The target was a nuclear transport factor 2 family protein from Pseudonocardia.

Target sequence: MTDEPIRTFLDALHSGDPERMQAVLADDVVLNSPILDDPIIGSGPATAVLGLLSSIIDDLTFGEVLTGEVHVAVHLTGTVDAHPIEAVDHLEFDPAGRVRTMTVLARPLAAVVALQNRLAPTLGAPALALVPEGAGGAGASA

Starting nanobody, numbered sequentially along the chain: QVQLQESGGGLVQAGGSLRLSCAASGSIFSSDAMGWYRQAPGKQREFVAISLGTLTNPAGSVKGRFTISRDNAKNTVYLQMNSLEPEDTAVYYCNVIAGNDLYWGQGTQVTVSA

Backbone model:
């Protein structure tokens, strides 16, 4: 695989432009989020969600690109509500050089929870609270 | 199938405010993404703000100054622009993503004088 499809996808994602983003996605693209069990399917829905994610994640920066025979992995970093987030976009391209499958893997837990809580009302994911172990008996009244 | 009409642009002095509106005709749902973009002469189109479902989010460059809001009963999205700067001068476009189809408005000019 040449690096042109990879570069075109990363440029589109960084641009925030929905027309450029949809152009690099297969019509039947499957987007697997780090949050939802069910995939987001279709270039329109995926474009909308990726646009929203790009607006939530501050200072989105691409790191190393790892190219396998079939898949590409792109390291990226940013910030969600002051939580540093680190992610890998795991991509499969179709023969036309458009993304057919995209799986987003992200860390650390606190940043992923912050992301989920920003998306909860839109994507149907529940809002979460992190409670440290050993914070039990937080109040006799509680 | 979806038609978009922006309004509310104009000339304003630096530090002023404007409110843009974008009314959509045709079949759209509250789950369809609506957004604002802008393009200054000689520059690429730039993301400004997005509304998807109940979530709204401005771009980082305008966070704190611009607010997107949505009235689903009227199929209308708004962009409240405060503390305007000459660098905000551009044509502002409304966008809707419905299914796999992207729709754009014709644009409304915003000009911010020093």
């Amino acid at each position: 695989m040449t690096d042109e499809p990879i570069r075109t996808f990363l440029d589109a994602l960084h641009s925030g432009d929905p027309e450029r983003m949809q152009a690099v996605l297969a019509d039947d693209v499957v987007l697997n989020s780090p949050i939802l069990d069910d995939p987001i399917i279709g270039s329109g829905p995926a474009t909308a969600v990726l646009g929203l994610l790009s607006s939530i994640i501050d200072d989105l920066t691409f790191g190393e690109v790892l190219t396998g025979e079939v898949h590409v992995a792109v390291h990226l970093t940013g910030t969600v509500d002051a939580h540093p987030i680190e992610a890998v976009d795991h991509l499969e391209f179709d023969p036309a050089g458009r993304v057919r499958t995209m799986t987003v893997l992200a860390r650390p837990l606190a940043a992923v929870v912050a992301l989920q809580n920003r998306l909860a009302p839109t994507l149907g994911a529940p809002a979460l609270a992190l409670v440290p172990e050993g914070a039990g008996g937080a109040g006799a009244s509680a | 199938q979806v038609q978009l009409q922006e309004s509310g642009g104009g000339l304003v002095q630096a530090g002023g405010s404007l409110r843009l509106s974008c009314a959509a005709s045709g079949s759209i749902f509250s789950s369809d993404a609506m957004g604002w973009y802008r393009q200054a002469p000689g520059k690429q189109r730039e993301f400004v703000a997005i509304s998807l479902g109940t979530l709204t989010n401005p771009a980082g460059s305008v966070k704190g100054r611009f607010t997107i809001s949505r009235d689903n009963a009227k199929n209308t999205v708004y962009l409240q622009m405060n503390s305007l700067e000459p660098e905000d001068t551009a044509v502002y476009y409304c966008n809707v993503i419905a299914g796999n189809d992207l729709y754009w408005g014709q644009g409304t000019q915003v000009t911010v004088s020093a």

All structures and binding effects were computed rather than measured, and may be mistaken.

## Variant 1

L52T+L55M+N95L+L102V was predicted to be a strongly affinity-reducing change. In the starting binder, Leu52 had rested against target Ala48 and Thr122, and Leu102 against target Pro18, Glu19 and Gln22, while Leu55 and Asn95 made only glancing contact. The variant had no reliable pose. Shortening binder Leu52 and Leu102 may have loosened both CDR2 and CDR3, but no replacement could be singled out.

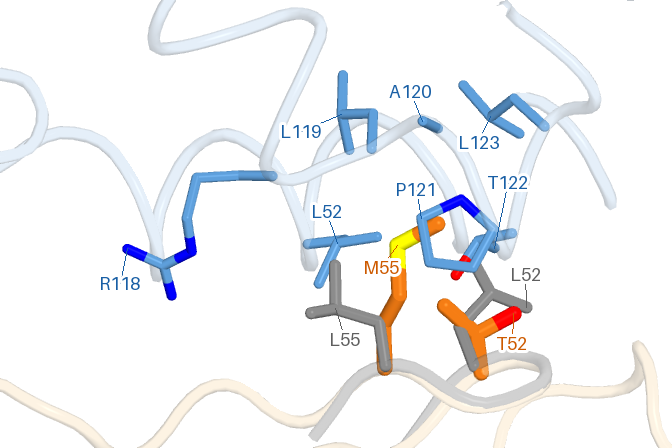
L55M and L52T laid onto the earlier pose, with old side chains gray, new ones orange and target residues, including Leu119 and Thr122, blue. These views use one predicted model apiece and draw its polar contacts as dashes; the text follows the consensus of the predictions, so the two can differ.

## Variant 2

Modelled with the target, I50R+L55S+N57F+I97K was seemingly a much weaker binder than the starting design, still the incumbent. Binder Ile50 had lain against target Leu52, and Ile97 against target Gly44, Thr47 and Ala48. Long, charged side chains plausibly suited these largely nonpolar spots poorly, and phenylalanine could not reproduce the hydrogen bonds from binder Asn57 to target Ser55 and Arg118. No dependable pose emerged to check either idea.

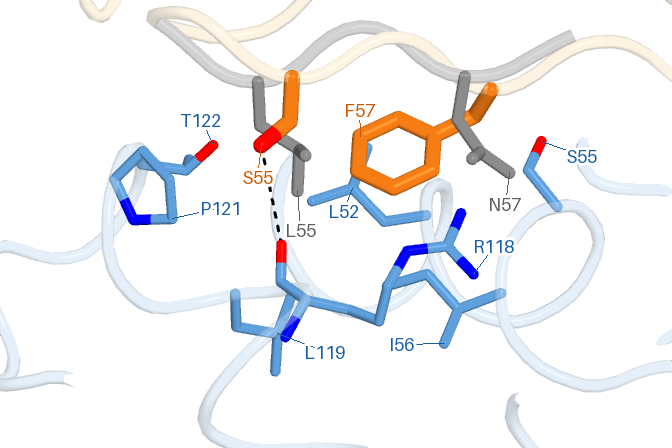
N57F and L55S, with target residues including Ser55, Arg118 and Thr122.

## Variant 3

G53Y+T54M+N57M+G99A greatly destabilized the predicted complex. Binder Gly53 had made no lasting contact, Thr54 had grazed target Pro121, and Gly99 had grazed target Gly44 and Pro45. The variant could not be placed with confidence. Loss of the hydrogen-bonding amide of binder Asn57 was one possible cause, and loss of glycine flexibility in CDR2 and CDR3 another.

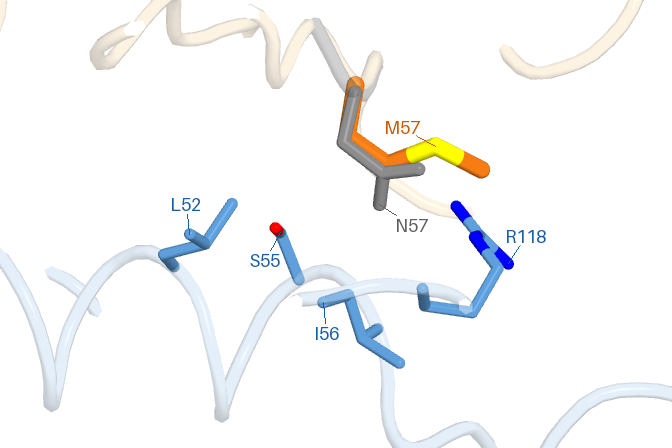
N57M laid onto the earlier pose, with target Leu52, Ser55, Ile56 and Arg118.

## Variant 4

L52Q was computed to be roughly affinity-neutral, and the incumbent stayed. Binder Leu52 in CDR2 had packed against target Ala48 and Thr122, which glutamine only brushed. That a polar residue with looser contacts did about as well suggested that this packing contributed little.

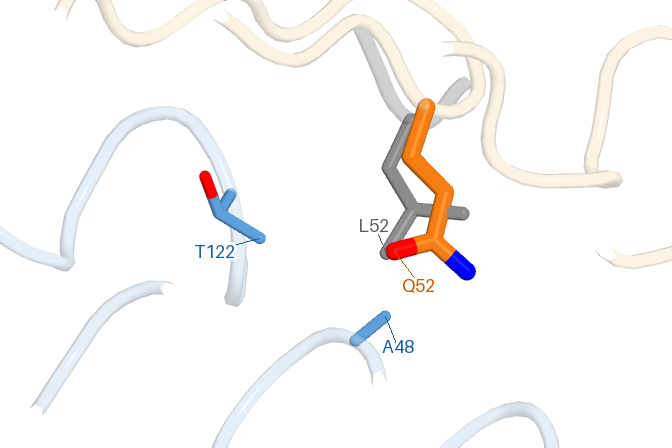
L52Q with target Ala48 and Thr122, the old binder laid onto the new pose.

## Variant 5

In the model, I50Y+L55Y+N100Y appeared to bind far more weakly. Binder Asn100 in CDR3 had hydrogen-bonded to the backbone of target Asp27, Ser43 and Gly44, an arrangement that a tyrosine ring was unlikely to match. The tyrosines in CDR2 also added bulk near target Leu52 and Thr122. Without a trustworthy pose, both explanations remained inferences.

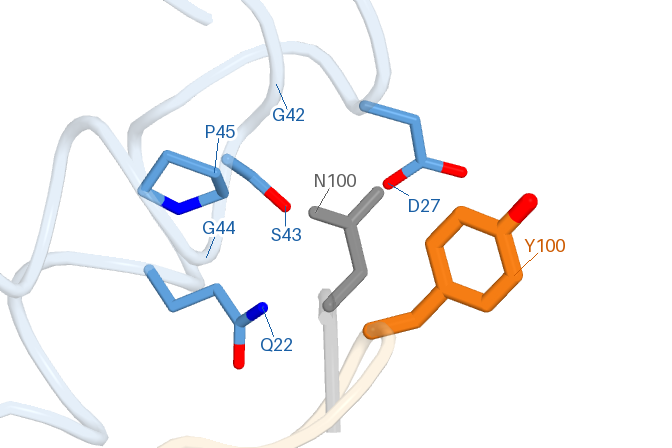
N100Y laid onto the earlier pose, with target residues including Asp27, Ser43 and Gly44.

## Variant 6

The computed outcome of I50E+N57R+N100F+D101E was a much less stable complex. No convincing pose was found. Binder position 50 again took a charge where it had met target Leu52, and the hydrogen-bonding asparagines at 57 and 100 were replaced together. Binder Asp101 had only skimmed target Gln22, making its conservative replacement a less likely cause.

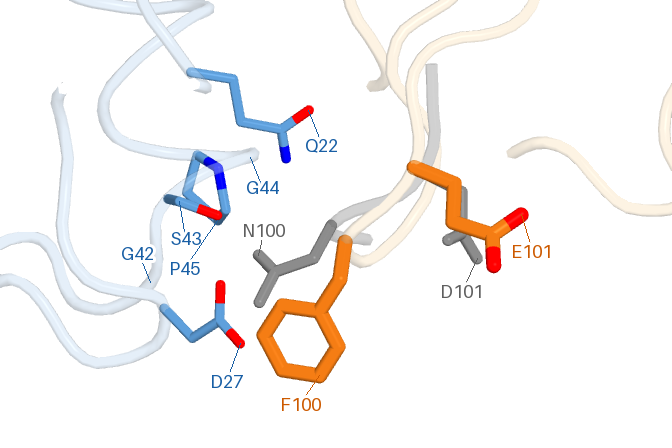
N100F and D101E laid onto the earlier pose, with target residues including Gln22, Asp27 and Ser43.

## Variant 7

D32F+L55G+P58V was predicted to enhance affinity and became the incumbent. In CDR1, Asp32 had made no steady contact, whereas Phe32 lay against target Pro45, a ring well suited to aromatic partners. In CDR2, the faint contact of Leu55 with target Leu119 and Thr122 gave way to a hydrogen bond between the backbones of Gly55 and target Pro121, perhaps because glycine let the loop approach. Binder position 58 had no regular target partner before or after. The gain could not be assigned to one replacement.

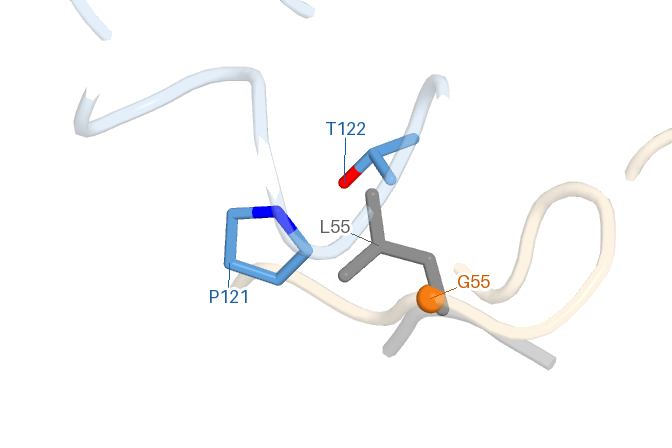
L55G with target Pro121 and Thr122, the old binder laid onto the new pose.

## Variant 8

Modelled in the complex, L102F seemed a far weaker binder than the new incumbent. Binder Phe102 kept contact with target Pro18 and Gln22 but traded Glu19 for Thr47. Elsewhere, binder Leu52 lost its packing against target Ala48, as did Asn100 against target Ser43, although binder Thr56 gained backbone hydrogen bonds to target Pro121 and Thr122. The ring was probably too bulky for this site and shifted the binder.

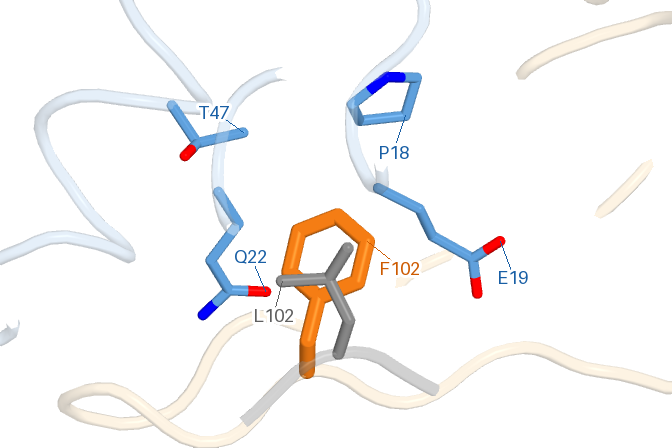
L102F with target Pro18, Glu19, Gln22 and Thr47.

## Variant 9

L52W+T54F+G55Y sharply destabilized the modelled complex. Large aromatic residues entered a stretch of CDR2 where Thr54 had just reached target Pro121 and Gly55 had bonded to its backbone. Crowding, or loss of a loop shape that glycine allowed, could have been responsible, but the pose was too uncertain to tell.

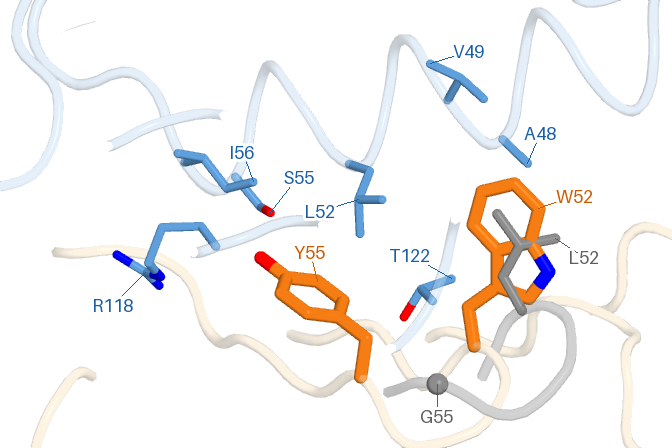
L52W and G55Y, with target residues including Ala48, Leu52 and Thr122.

## Variant 10

F29S+A33S+N57H+L102Q was an affinity-enhancing change in the prediction, and all four replacements were carried forward. Where binder Leu102 had offered only packing, Gln102 still leaned on target Pro18 and added hydrogen bonds to target Gln22 and the backbone of Pro18 and Glu19. Binder Asn57 had by now been merely resting against target Leu52; His57 kept that contact and hydrogen-bonded to target Ser55.

Binder Ser29 made no steady contact and Ser33 only grazed target Ala48, like the residues they replaced. Binder Phe32 also gained packing against target Ala48, and Asn100 against target Gly42. The new hydrogen bonds were a plausible source of the gain, though no replacement was tested alone.

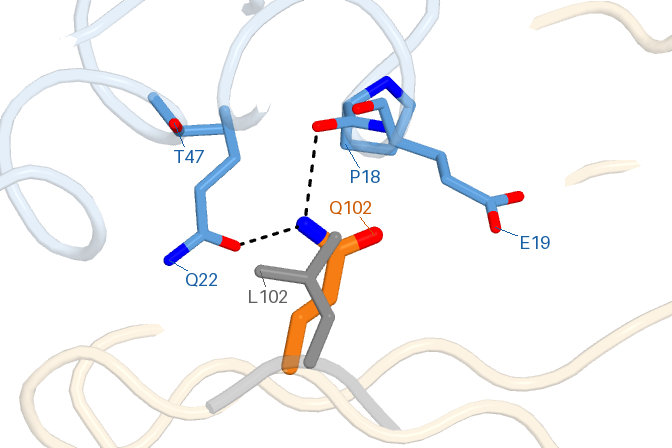
L102Q with target Pro18, Glu19, Gln22 and Thr47.

## Variant 11

As modelled, G53S+G55H+G99R looked a much weaker binder. Binder Gly55 had bonded to the backbone of target Pro121, while Gly53 had lightly touched target Thr122, and Gly99 target Gly44 and Pro45. No reliable pose remained. As in variants 3 and 9, added side chains may have blocked a close approach or strained the loops.

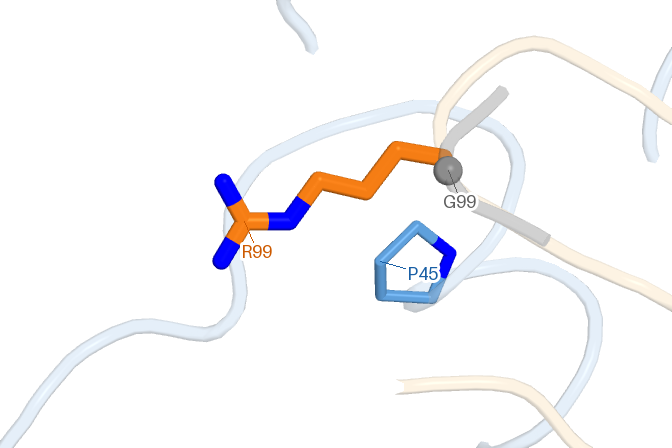
G99R laid onto the earlier pose, with target Pro45.

## Variant 12

S31I stabilized the predicted complex, and the variant became the incumbent. Neither serine nor isoleucine at this CDR1 position held a steady contact with the target. Elsewhere, binder Trp104 gained packing and a hydrogen bond with target Glu19, while Gln102 lost its bond to that residue's backbone and binder Leu52 lost its packing against target Ala48. The effect was presumably indirect, and the contacts did not explain it.

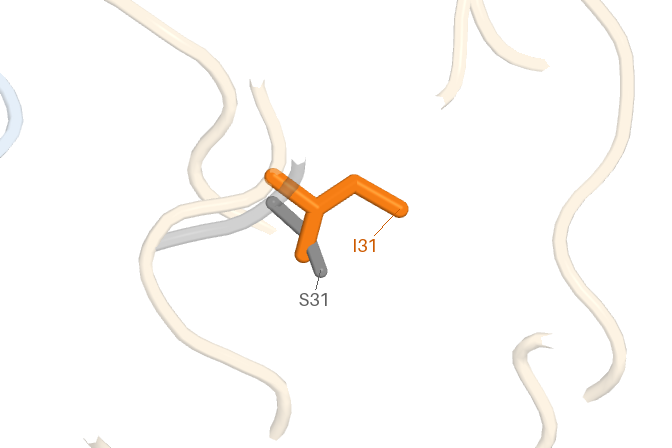
S31I, with no target residue near enough to be drawn.

## Variant 13

F32L+N95V+Q102N was predicted to reduce affinity greatly. Binder Phe32 had by now covered target Pro45, Ala48 and Val49, whereas leucine reached Gly44 and Pro45. Binder Asn102, a carbon shorter than glutamine, kept the packing against target Pro18 and the bond to Gln22 but missed the Pro18 backbone. Binder Val95 lost a faint contact with the same proline. Hydrogen bonds from binder His57 to target Ser55 and from Trp104 to target Glu19 also disappeared. Reduced reach at 32 and 102 was a reasonable, unproven explanation.

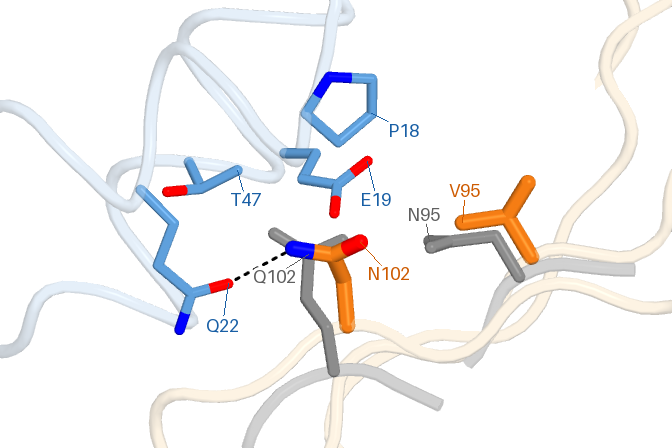
Q102N and N95V, with target Pro18, Glu19, Gln22 and Thr47.

## Variant 14

N100Y, modelled on its own, was seemingly a far weaker binder. Binder Tyr100 kept its backbone hydrogen bond to target Gln22 and lay against target Asp27, Asp28 and Gly42, but the bonds to the backbone of Asp27, Ser43 and Gly44 were gone. Binder Ile97 came away from target Thr47 and Ala48, and Gly55 from target Pro121, and new contacts elsewhere in CDR2 did not compensate. This suggested that the small amide anchored CDR3, consistent with variants 5 and 6.

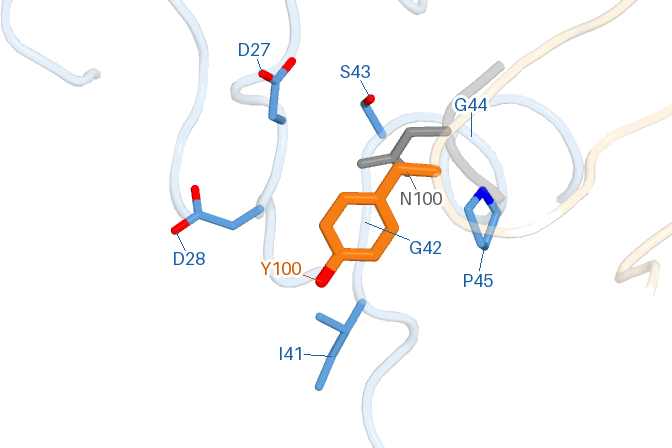
N100Y with target residues including Asp27, Asp28, Gly42 and Ser43.

## Variant 15

F32H destabilized the computed complex and was not kept. Binder His32 retained contact with target Pro45 but not Ala48 or Val49. Binder Leu52 and His57 picked up target Ala48 and Ile56 respectively, while Asn100 lost target Gly42. A smaller, more polar ring apparently covered this nonpolar patch less well, much as leucine had covered less of it in variant 13.

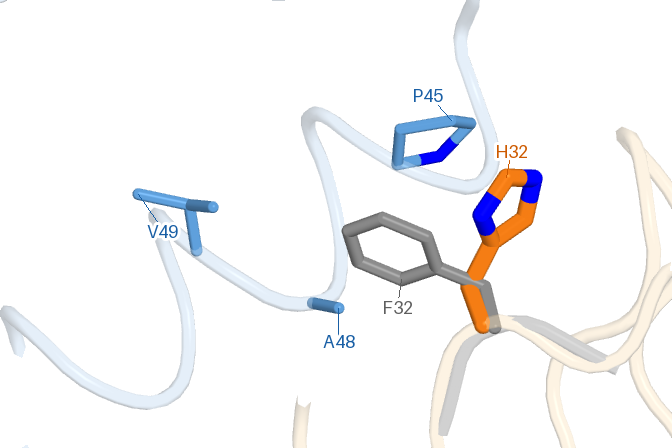
F32H with target Pro45, Ala48 and Val49.

## Final design

The best design was variant 12, which carried F29S+S31I+D32F+A33S+L55G+N57H+P58V+L102Q and was predicted to bind far better than the start.

Final sequence: QVQLQESGGGLVQAGGSLRLSCAASGSISSIFSMGWYRQAPGKQREFVAISLGTGTHVAGSVKGRFTISRDNAKNTVYLQMNSLEPEDTAVYYCNVIAGNDQYWGQGTQVTVSA

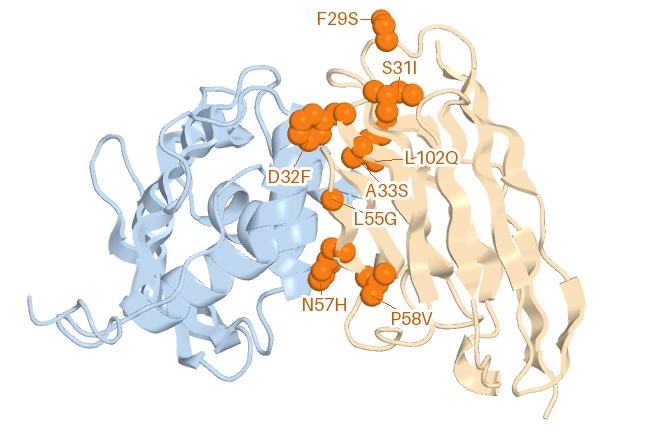
The whole final complex, with the target pale blue, the binder pale orange and side chains that differ from the start as orange spheres.

## What the predictions favored

In CDR3, the predictions favored amides able to reach the target backbone: Asn100 for target Asp27, Ser43 and Gly44, and Gln102 for target Pro18, with a further bond to Gln22. On the target helix running through Gly44 to Val49, they favored hydrophobic cover from binder Phe32 and Ile97. Single replacements gave the clearest evidence at binder positions 32, 100 and 102, and also favored Ile31 for unclear reasons.

In CDR2, the preferred design used Thr54 and Gly55 to bond to the backbone of target Pro121, and His57 to meet target Leu52 and Ser55, though none was tested alone. Binder position 52 accepted leucine or glutamine. The framework contacts came from residues that were never varied: Tyr37 on target Pro18, Phe47 on target Ser55, Trp104 on target Pro18 and Glu19, and Arg45 in salt bridges with target Asp17 and Glu19.

The predictions argued against aromatic rings at binder positions 100 and 102, and against a smaller or more polar residue at 32. On the weaker evidence of combined replacements, they also disfavored charges at 50 and 97, added bulk across 52 to 55, and loss of the glycines at 53, 55 and 99.